Mutations in a minibinder directed at a DUF59 domain-containing protein

The target is a DUF59 domain-containing protein from Chloroflexota.

Target sequence: MVTTKEEELMESLRVVIDPEIGLNVVELGLIRAIKVNEENDTANLTMILTTPFCPYGPQLIEQVRMVGNKVMSGGVTVEIGAELWDPSMMEEGAGGDWGLF

Starting binder sequence: SARERRKALLYRIMRRLLPANLGVNGDEAIRRIKEASGLREAERVVEEVMEELYREGILRRAEAQGVSPAAAKAHMIRLFKSLVKLIFAQ

Predicted complex (target, then binder):
Amino acid sequence: MVTTKEEELMESLRVVIDPEIGLNVVELGLIRAIKVNEENDTANLTMILTTPFCPYGPQLIEQVRMVGNKVMSGGVTVEIGAELWDPSMMEEGAGGDWGLF
Amino acid sequence: SARERRKALLYRIMRRLLPANLGVNGDEAIRRIKEASGLREAERVVEEVMEELYREGILRRAEAQGVSPAAAKAHMIRLFKSLVKLIFAQ
């Protein structure tokens, strides 16, 4: 299978852990959209937080941006989406290894 | 089983979404929800638990984060009802 820049970016973000829940931002379903610009190797990421009043929001956003910048040579921008997080957004296999708890 | 692991995860998420400073009161809140006999009872227990926690003043400190206590309570009730729907679904 050919891996797209979008797929590569999504997989790379799995290293970013939501400190409130202890699961990564991808398995929680917090990355809602990725828009890649192939012309300048940039991306715009839309993410949400598990609660709208999460005190870890700024740090989590910065971690996502830093990881994204390693994948996209032109850098990434991260914006907060309007969706409210719902547990049904989690990947089916989320939390397969509970060692983080 | 995968289903039982999923339920355990969802209960742990519920506890992690409650303030850590609740201590045993947070654990007790989750236990009451787990003991519900079905979805409708679980939803009623969620409402009771959140109302009790907000009356004790512990969760009202969300005001320091710029969120009204009523809005925070309503959000937590909605979120926990979504979690119990996943847990108690057939």

Nothing here is measured experimentally; all structures and binding effects are computational predictions.

1. L59F changes a residue in the starting binder's helix 4 that makes no stable contact with the target. The predicted binding verdict is favorable, and the mutation is kept. Phe59 also lacks a stable contact, but binder His75 now meets target Thr51. The benefit is presumably indirect, perhaps through adjusted packing of the binder's helices.

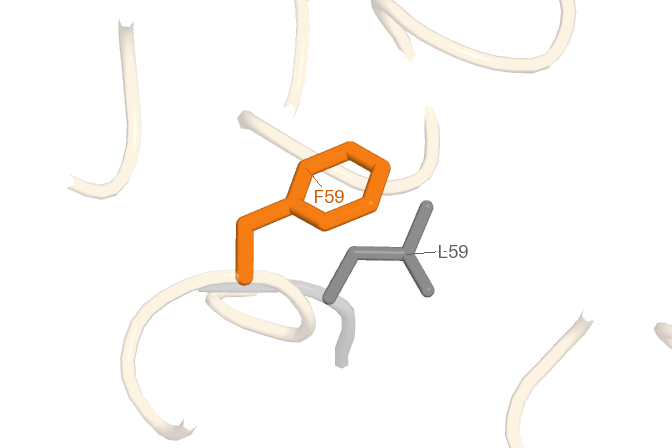
L59F, with the old side chain gray and the new one orange; target residues, blue in other close-ups, are too distant to draw. Dashes in these pictures mark polar contacts in a single prediction; the discussion ignores those that don't recur across predictions.

2. R12E/V46I replaces binder Arg12, which grazes target Trp98 from helix 1, and Val46, which has no lasting target contact from helix 3. The pair makes for a better predicted binder than the best design so far and is carried forward. Binder Glu12 and Arg16 now both rest against Trp98, while Ile46 stays off the interface. Less charge repulsion between positions 12 and 16 may help them settle there, although neither mutation is tested alone.

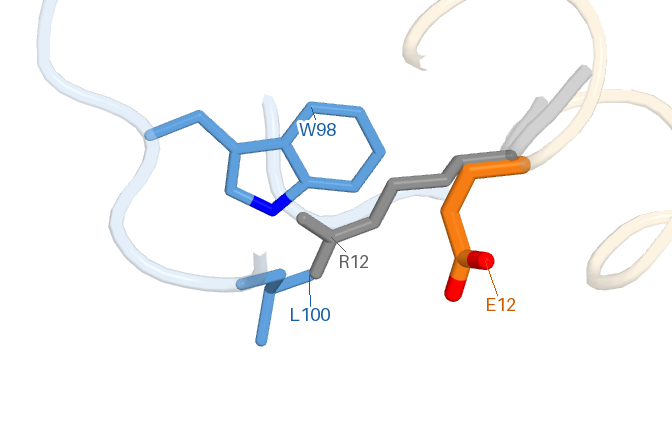
R12E, with target Trp98 and Leu100.

3. Q65L alters binder Gln65, which lies against target Phe53 from helix 4. With this mutation, predicted affinity falls sharply, and Gln65 stays. Leu65 touches target Pro52 instead and the binder shifts, with helix 1 gaining contacts at target Asp97 and Trp98 but losing others at Ile21 and Met90. A branched nonpolar side chain here may favor a poorer overall placement.

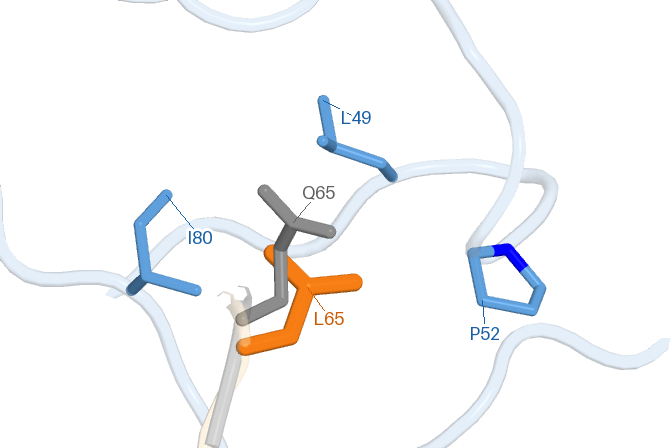
Q65L, with the old binder superposed on the new pose, and target Leu49, Pro52 and Ile80.

4. A62E/S82G changes binder Ala62 in helix 4, which contacts target Phe53, and Ser82 in helix 5, which hydrogen-bonds to target Asp86 and touches Pro87. Much weaker binding is computed, and the pair is dropped. Glu62 still meets Phe53, but Gly82 lacks the hydrogen bond and only skims Pro87. The missing hydroxyl, glycine's flexibility within a helix and a charge beside an aromatic ring could each contribute.

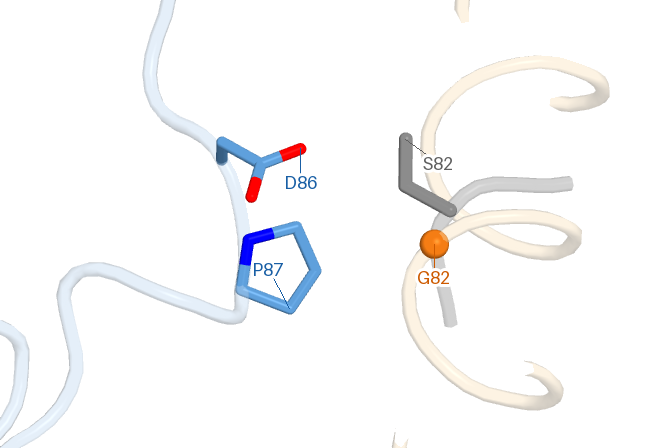
S82G, with target Asp86 and Pro87.

5. L10Q/V67L replaces binder Leu10, which brushes target Met90 from helix 1, and the loop residue Val67, which sits against target Pro52 and Phe53. It would seem that the pair leaves predicted affinity far lower, so neither mutation is kept. Gln10 lightly touches target Pro87 and Met90, and Leu67 retains only Phe53. Leucine may fit this spot less well, or glutamine may weaken hydrophobic packing around helix 1.

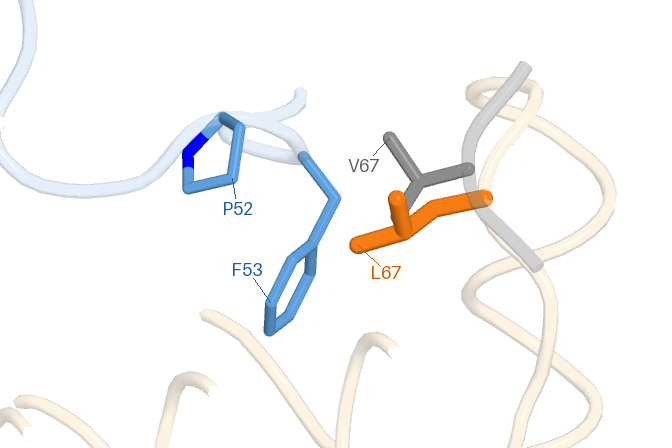
V67L, with target Pro52 and Phe53.

6. R5I changes binder Arg5 in helix 1, which is in marginal contact with target Phe101. The predicted binding verdict is strongly unfavorable, and Arg5 stays. The variant cannot be placed reliably on the target, so its contacts offer no explanation.

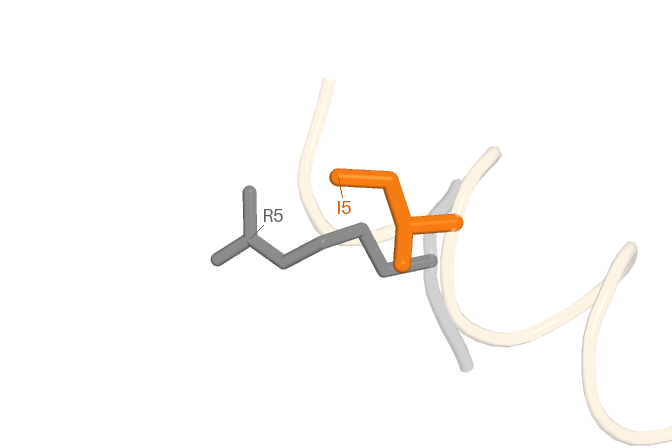
R5I, superposed on the earlier design's pose, with no target residue near enough to draw.

7. L83F alters binder Leu83, which rests on target Pro87 from helix 5. Against the target, this makes for a better predicted binder, and L83F joins L59F/R12E/V46I in the best design so far. Phe83 reaches both Trp85 and Pro87 of the target. Binder Leu9 gains target Ala94, while binder Leu79 gives up Pro87. The larger aromatic ring probably covers the tryptophan and proline surface more fully.

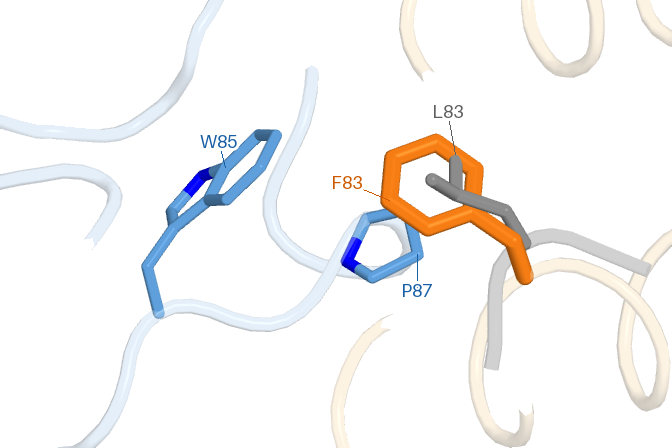
L83F, with target Trp85 and Pro87.

8. H75I replaces binder His75 in helix 5, which contacts target Thr51 and Pro52. With this mutation, predicted affinity stays about where it was, and His75 is retained. Ile75 keeps Pro52 and exchanges Thr51 for target Phe53, apparently an even trade that suggests histidine's polar ring is dispensable.

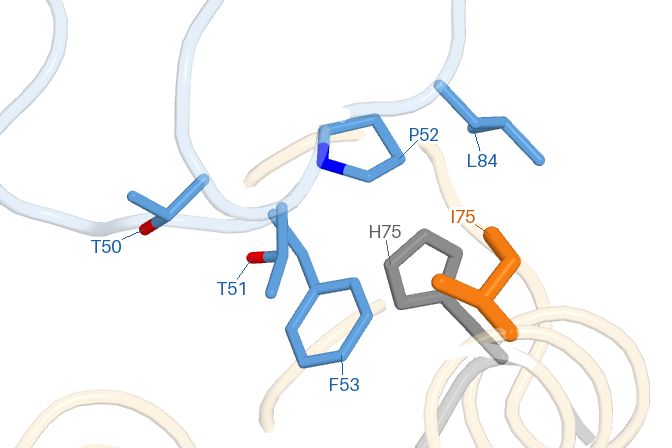
H75I, with target Thr50, Thr51, Pro52, Phe53 and Leu84.

9. E12V/L79M changes binder Glu12, now lying against target Trp98 and Leu100, and Leu79, which meets target Trp85 from helix 5. Weaker binding is computed, and the pair is set aside. Val12 touches target Phe101 instead, and Met79 adds target Thr51 to its Trp85 contact. Binder Asn21 loses its hydrogen bond and packing with Thr51, and binder Ala20 leaves target Glu20. The longer methionine may displace Asn21, but the two mutations' effects cannot be separated.

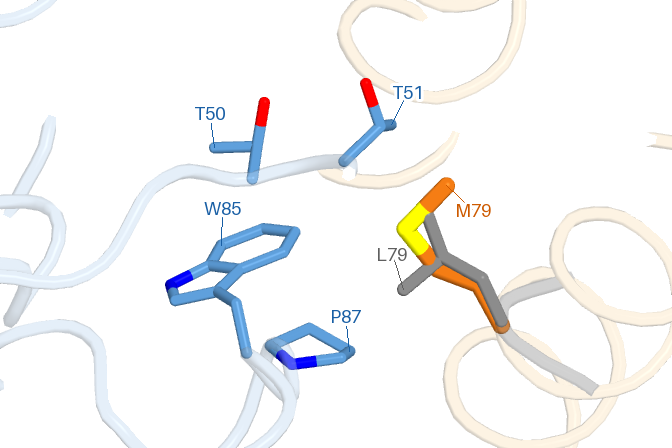
L79M, with target Thr50, Thr51, Trp85 and Pro87.

10. E12Y puts an aromatic side chain where binder Glu12 meets target Trp98 and Leu100. This appears to leave predicted affinity far lower, and it is not kept. Tyr12 finds no stable contact and the binder moves, breaking the hydrogen bonds from its Arg6 to the backbone of target Glu91 and Glu92. New contacts, including binder Leu10 with Trp98, do not compensate. Either the ring's bulk or the lost charge may unsettle helix 1.

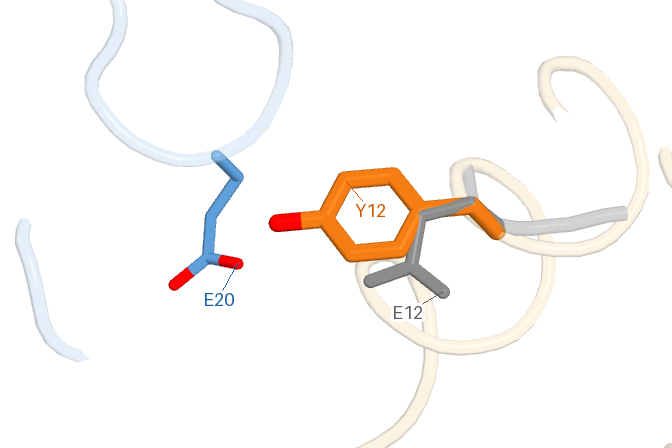
E12Y, with the old binder superposed on the new pose, and target Glu20.

11. L9V/R16V shortens two side chains in binder helix 1. Leu9 contacts target Ala94, Gly95 and Trp98, while Arg16 lies against target Ile21 and Trp98 and hydrogen-bonds to the Ile21 backbone. The predicted binding verdict is strongly unfavorable, and both mutations are discarded. In a shifted pose, Val9 scarcely reaches Trp98, Val16 meets only target Glu20, and binder Arg6 loses its hydrogen bonds. Valine probably lacks the reach needed at one or both positions, and its side chain cannot hydrogen-bond.

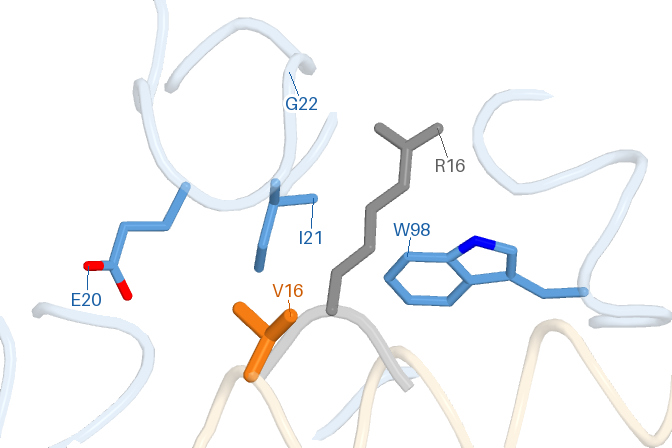
R16V, with target Glu20, Ile21, Gly22 and Trp98.

12. E12A trims binder Glu12, the partner of target Trp98 and Leu100, to a methyl side chain. This makes for a much worse predicted binder, so Glu12 stays. Ala12 holds no lasting contact, and the binder again shifts and loses its Arg6 hydrogen bonds. Since small alanine and large tyrosine both fare poorly, bulk alone is an unlikely cause. Glutamate's reach and charge, possibly through pairing with binder Arg16, may keep helix 1 in position.

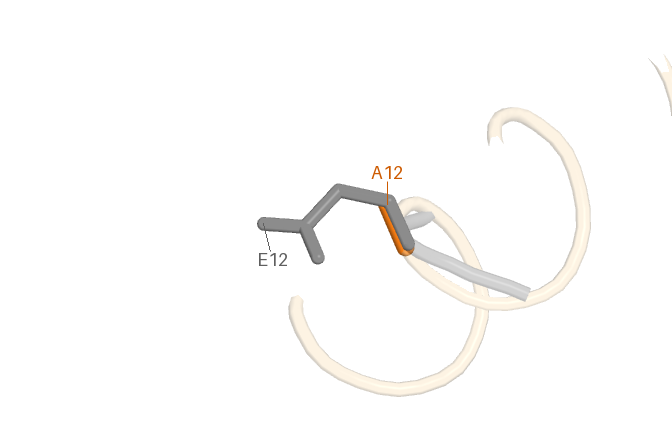
E12A, with the old binder superposed on the new pose and no target residue near enough to draw.

13. R6F/A62V replaces binder Arg6, which hydrogen-bonds from helix 1 to the backbone of target Glu91 and Glu92, and binder Ala62, which touches target Phe53. Predicted affinity stays roughly level, and the pair is not adopted. Phe6 has no stable target contact, Val62 keeps Phe53, and binder Gln65 gains target Pro55. Either the Arg6 hydrogen bonds contribute little or better packing around helix 4 offsets their loss.

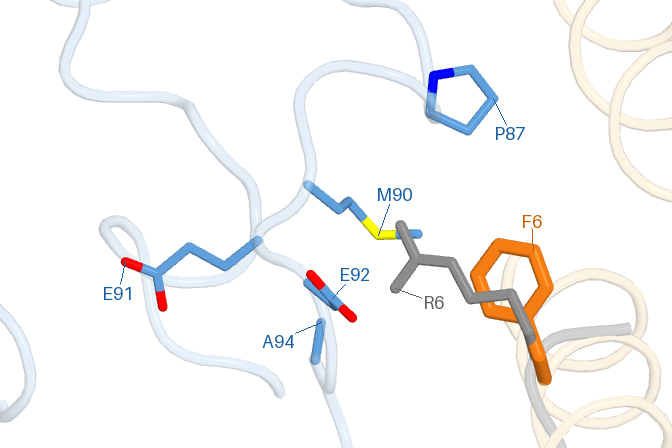
R6F, with target Pro87, Met90, Glu91, Glu92 and Ala94.

14. L79H changes binder Leu79, which sits against target Trp85. Much weaker binding is computed, and Leu79 is retained. His79 still contacts Trp85, but neighboring binder Arg78 loses target Leu84. A rigid, polar ring probably suits this largely hydrophobic site less well than leucine does, even though contact persists.

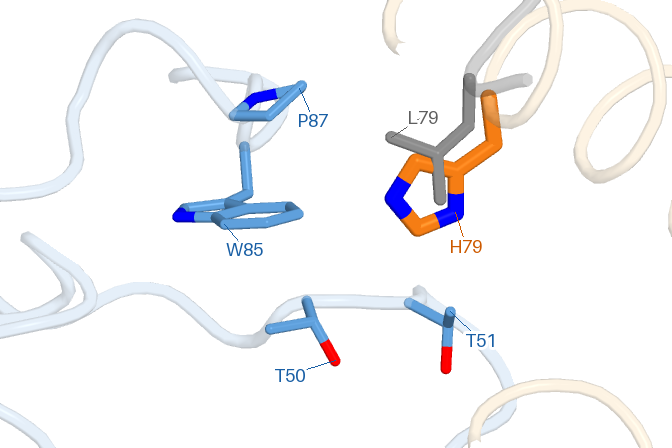
L79H, with target Thr50, Thr51, Trp85 and Pro87.

15. A62W/F83S enlarges binder Ala62, beside target Phe53, and shrinks binder Phe83, which covers target Trp85 and Pro87. It would seem that the pair leaves predicted affinity lower, and it is dropped. Trp62 keeps Phe53, whereas Ser83 loses Trp85 and only grazes Pro87. Binder Ala20 and Asn21 also lose target Glu20 and Thr51, respectively. Reduced aromatic packing at position 83 would agree with design 7, though the share due to Trp62 is unknown.

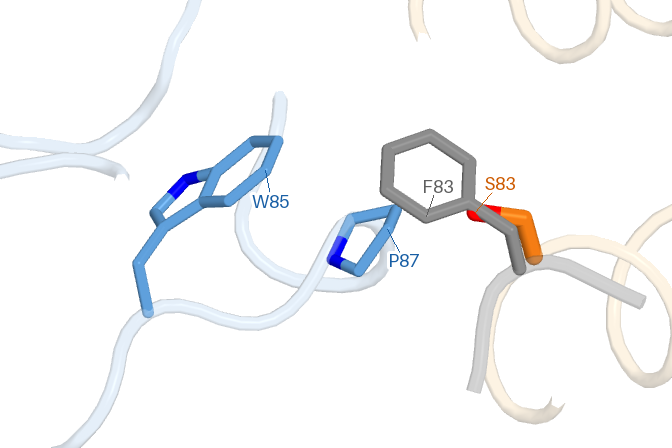
F83S, with target Trp85 and Pro87.

16. R5K alters binder Arg5, which in the best design so far rests against target Phe101. The predicted binding verdict is essentially neutral, and Arg5 stays. Lys5 makes no persistent target contact, so touching Phe101 seems unnecessary. Together with design 6, this suggests that a long, positively charged side chain matters more than the contact itself.

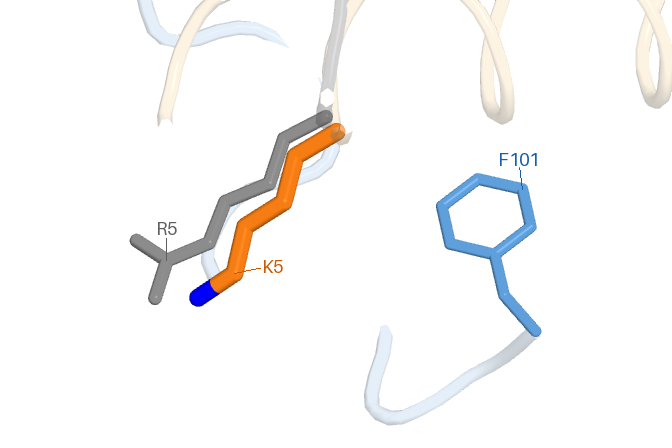
R5K, with target Phe101.

17. M76F replaces binder Met76, which meets target Phe53 from helix 5. Against the target, it makes for a much worse predicted binder and is not kept. Phe76 touches target Pro52 as well as Phe53, but the binder adopts a different pose. A rigid ring may not fit the space that flexible methionine occupies.

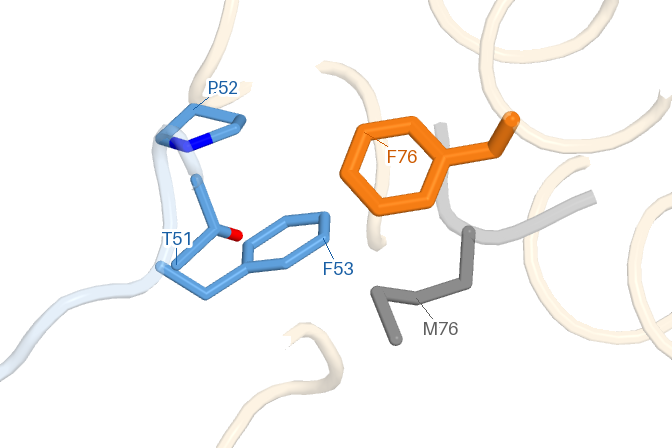
M76F, with target Thr51, Pro52 and Phe53.

The best design overall is design 7, which carries R12E/V46I/L59F/L83F. It is predicted to bind far better than the starting binder, and its interface is modelled with confidence.

Final binder sequence: SARERRKALLYEIMRRLLPANLGVNGDEAIRRIKEASGLREAERVIEEVMEELYREGIFRRAEAQGVSPAAAKAHMIRLFKSFVKLIFAQ

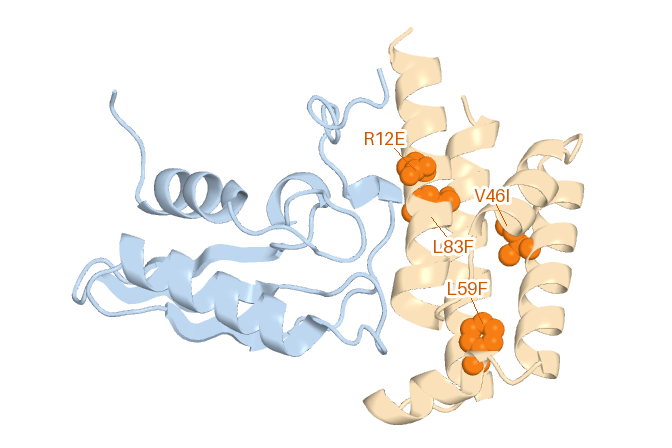
The final complex, with the target pale blue, the binder pale orange and side chains that differ from the start as orange spheres.

The predictions favor a binder that covers the target's exposed hydrophobic residues, mainly with helices 1 and 5. In helix 1, binder Leu9, Glu12, Ile13 and Arg16 gather around target Trp98, while Ile13, Arg16 and Leu17 cover target Ile21. Binder Arg16 and Asn21 add hydrogen bonds to the target's Ile21 backbone and Thr51, respectively. Glutamate is preferred at position 12, and arginine or lysine at position 5.

Along target Trp85 to Pro87, the predictions favor phenylalanine at binder position 83, leucine at 79 and probably a hydrogen-bonding serine at 82. Around target Pro52 and Phe53, they favor retaining binder Gln65, Met76 and probably Val67, whereas position 75 accepts isoleucine. Away from the interface, phenylalanine is preferred to leucine at binder position 59.

The binder changes predicted to be worth avoiding are isoleucine at 5, alanine or tyrosine at 12, valine at both 9 and 16, leucine at 65, phenylalanine at 76 and histidine at 79. Added bulk or hydrophobicity alone is not rewarded, and every design that moves the binder from its pose has much weaker predicted binding, even when it gains new contacts.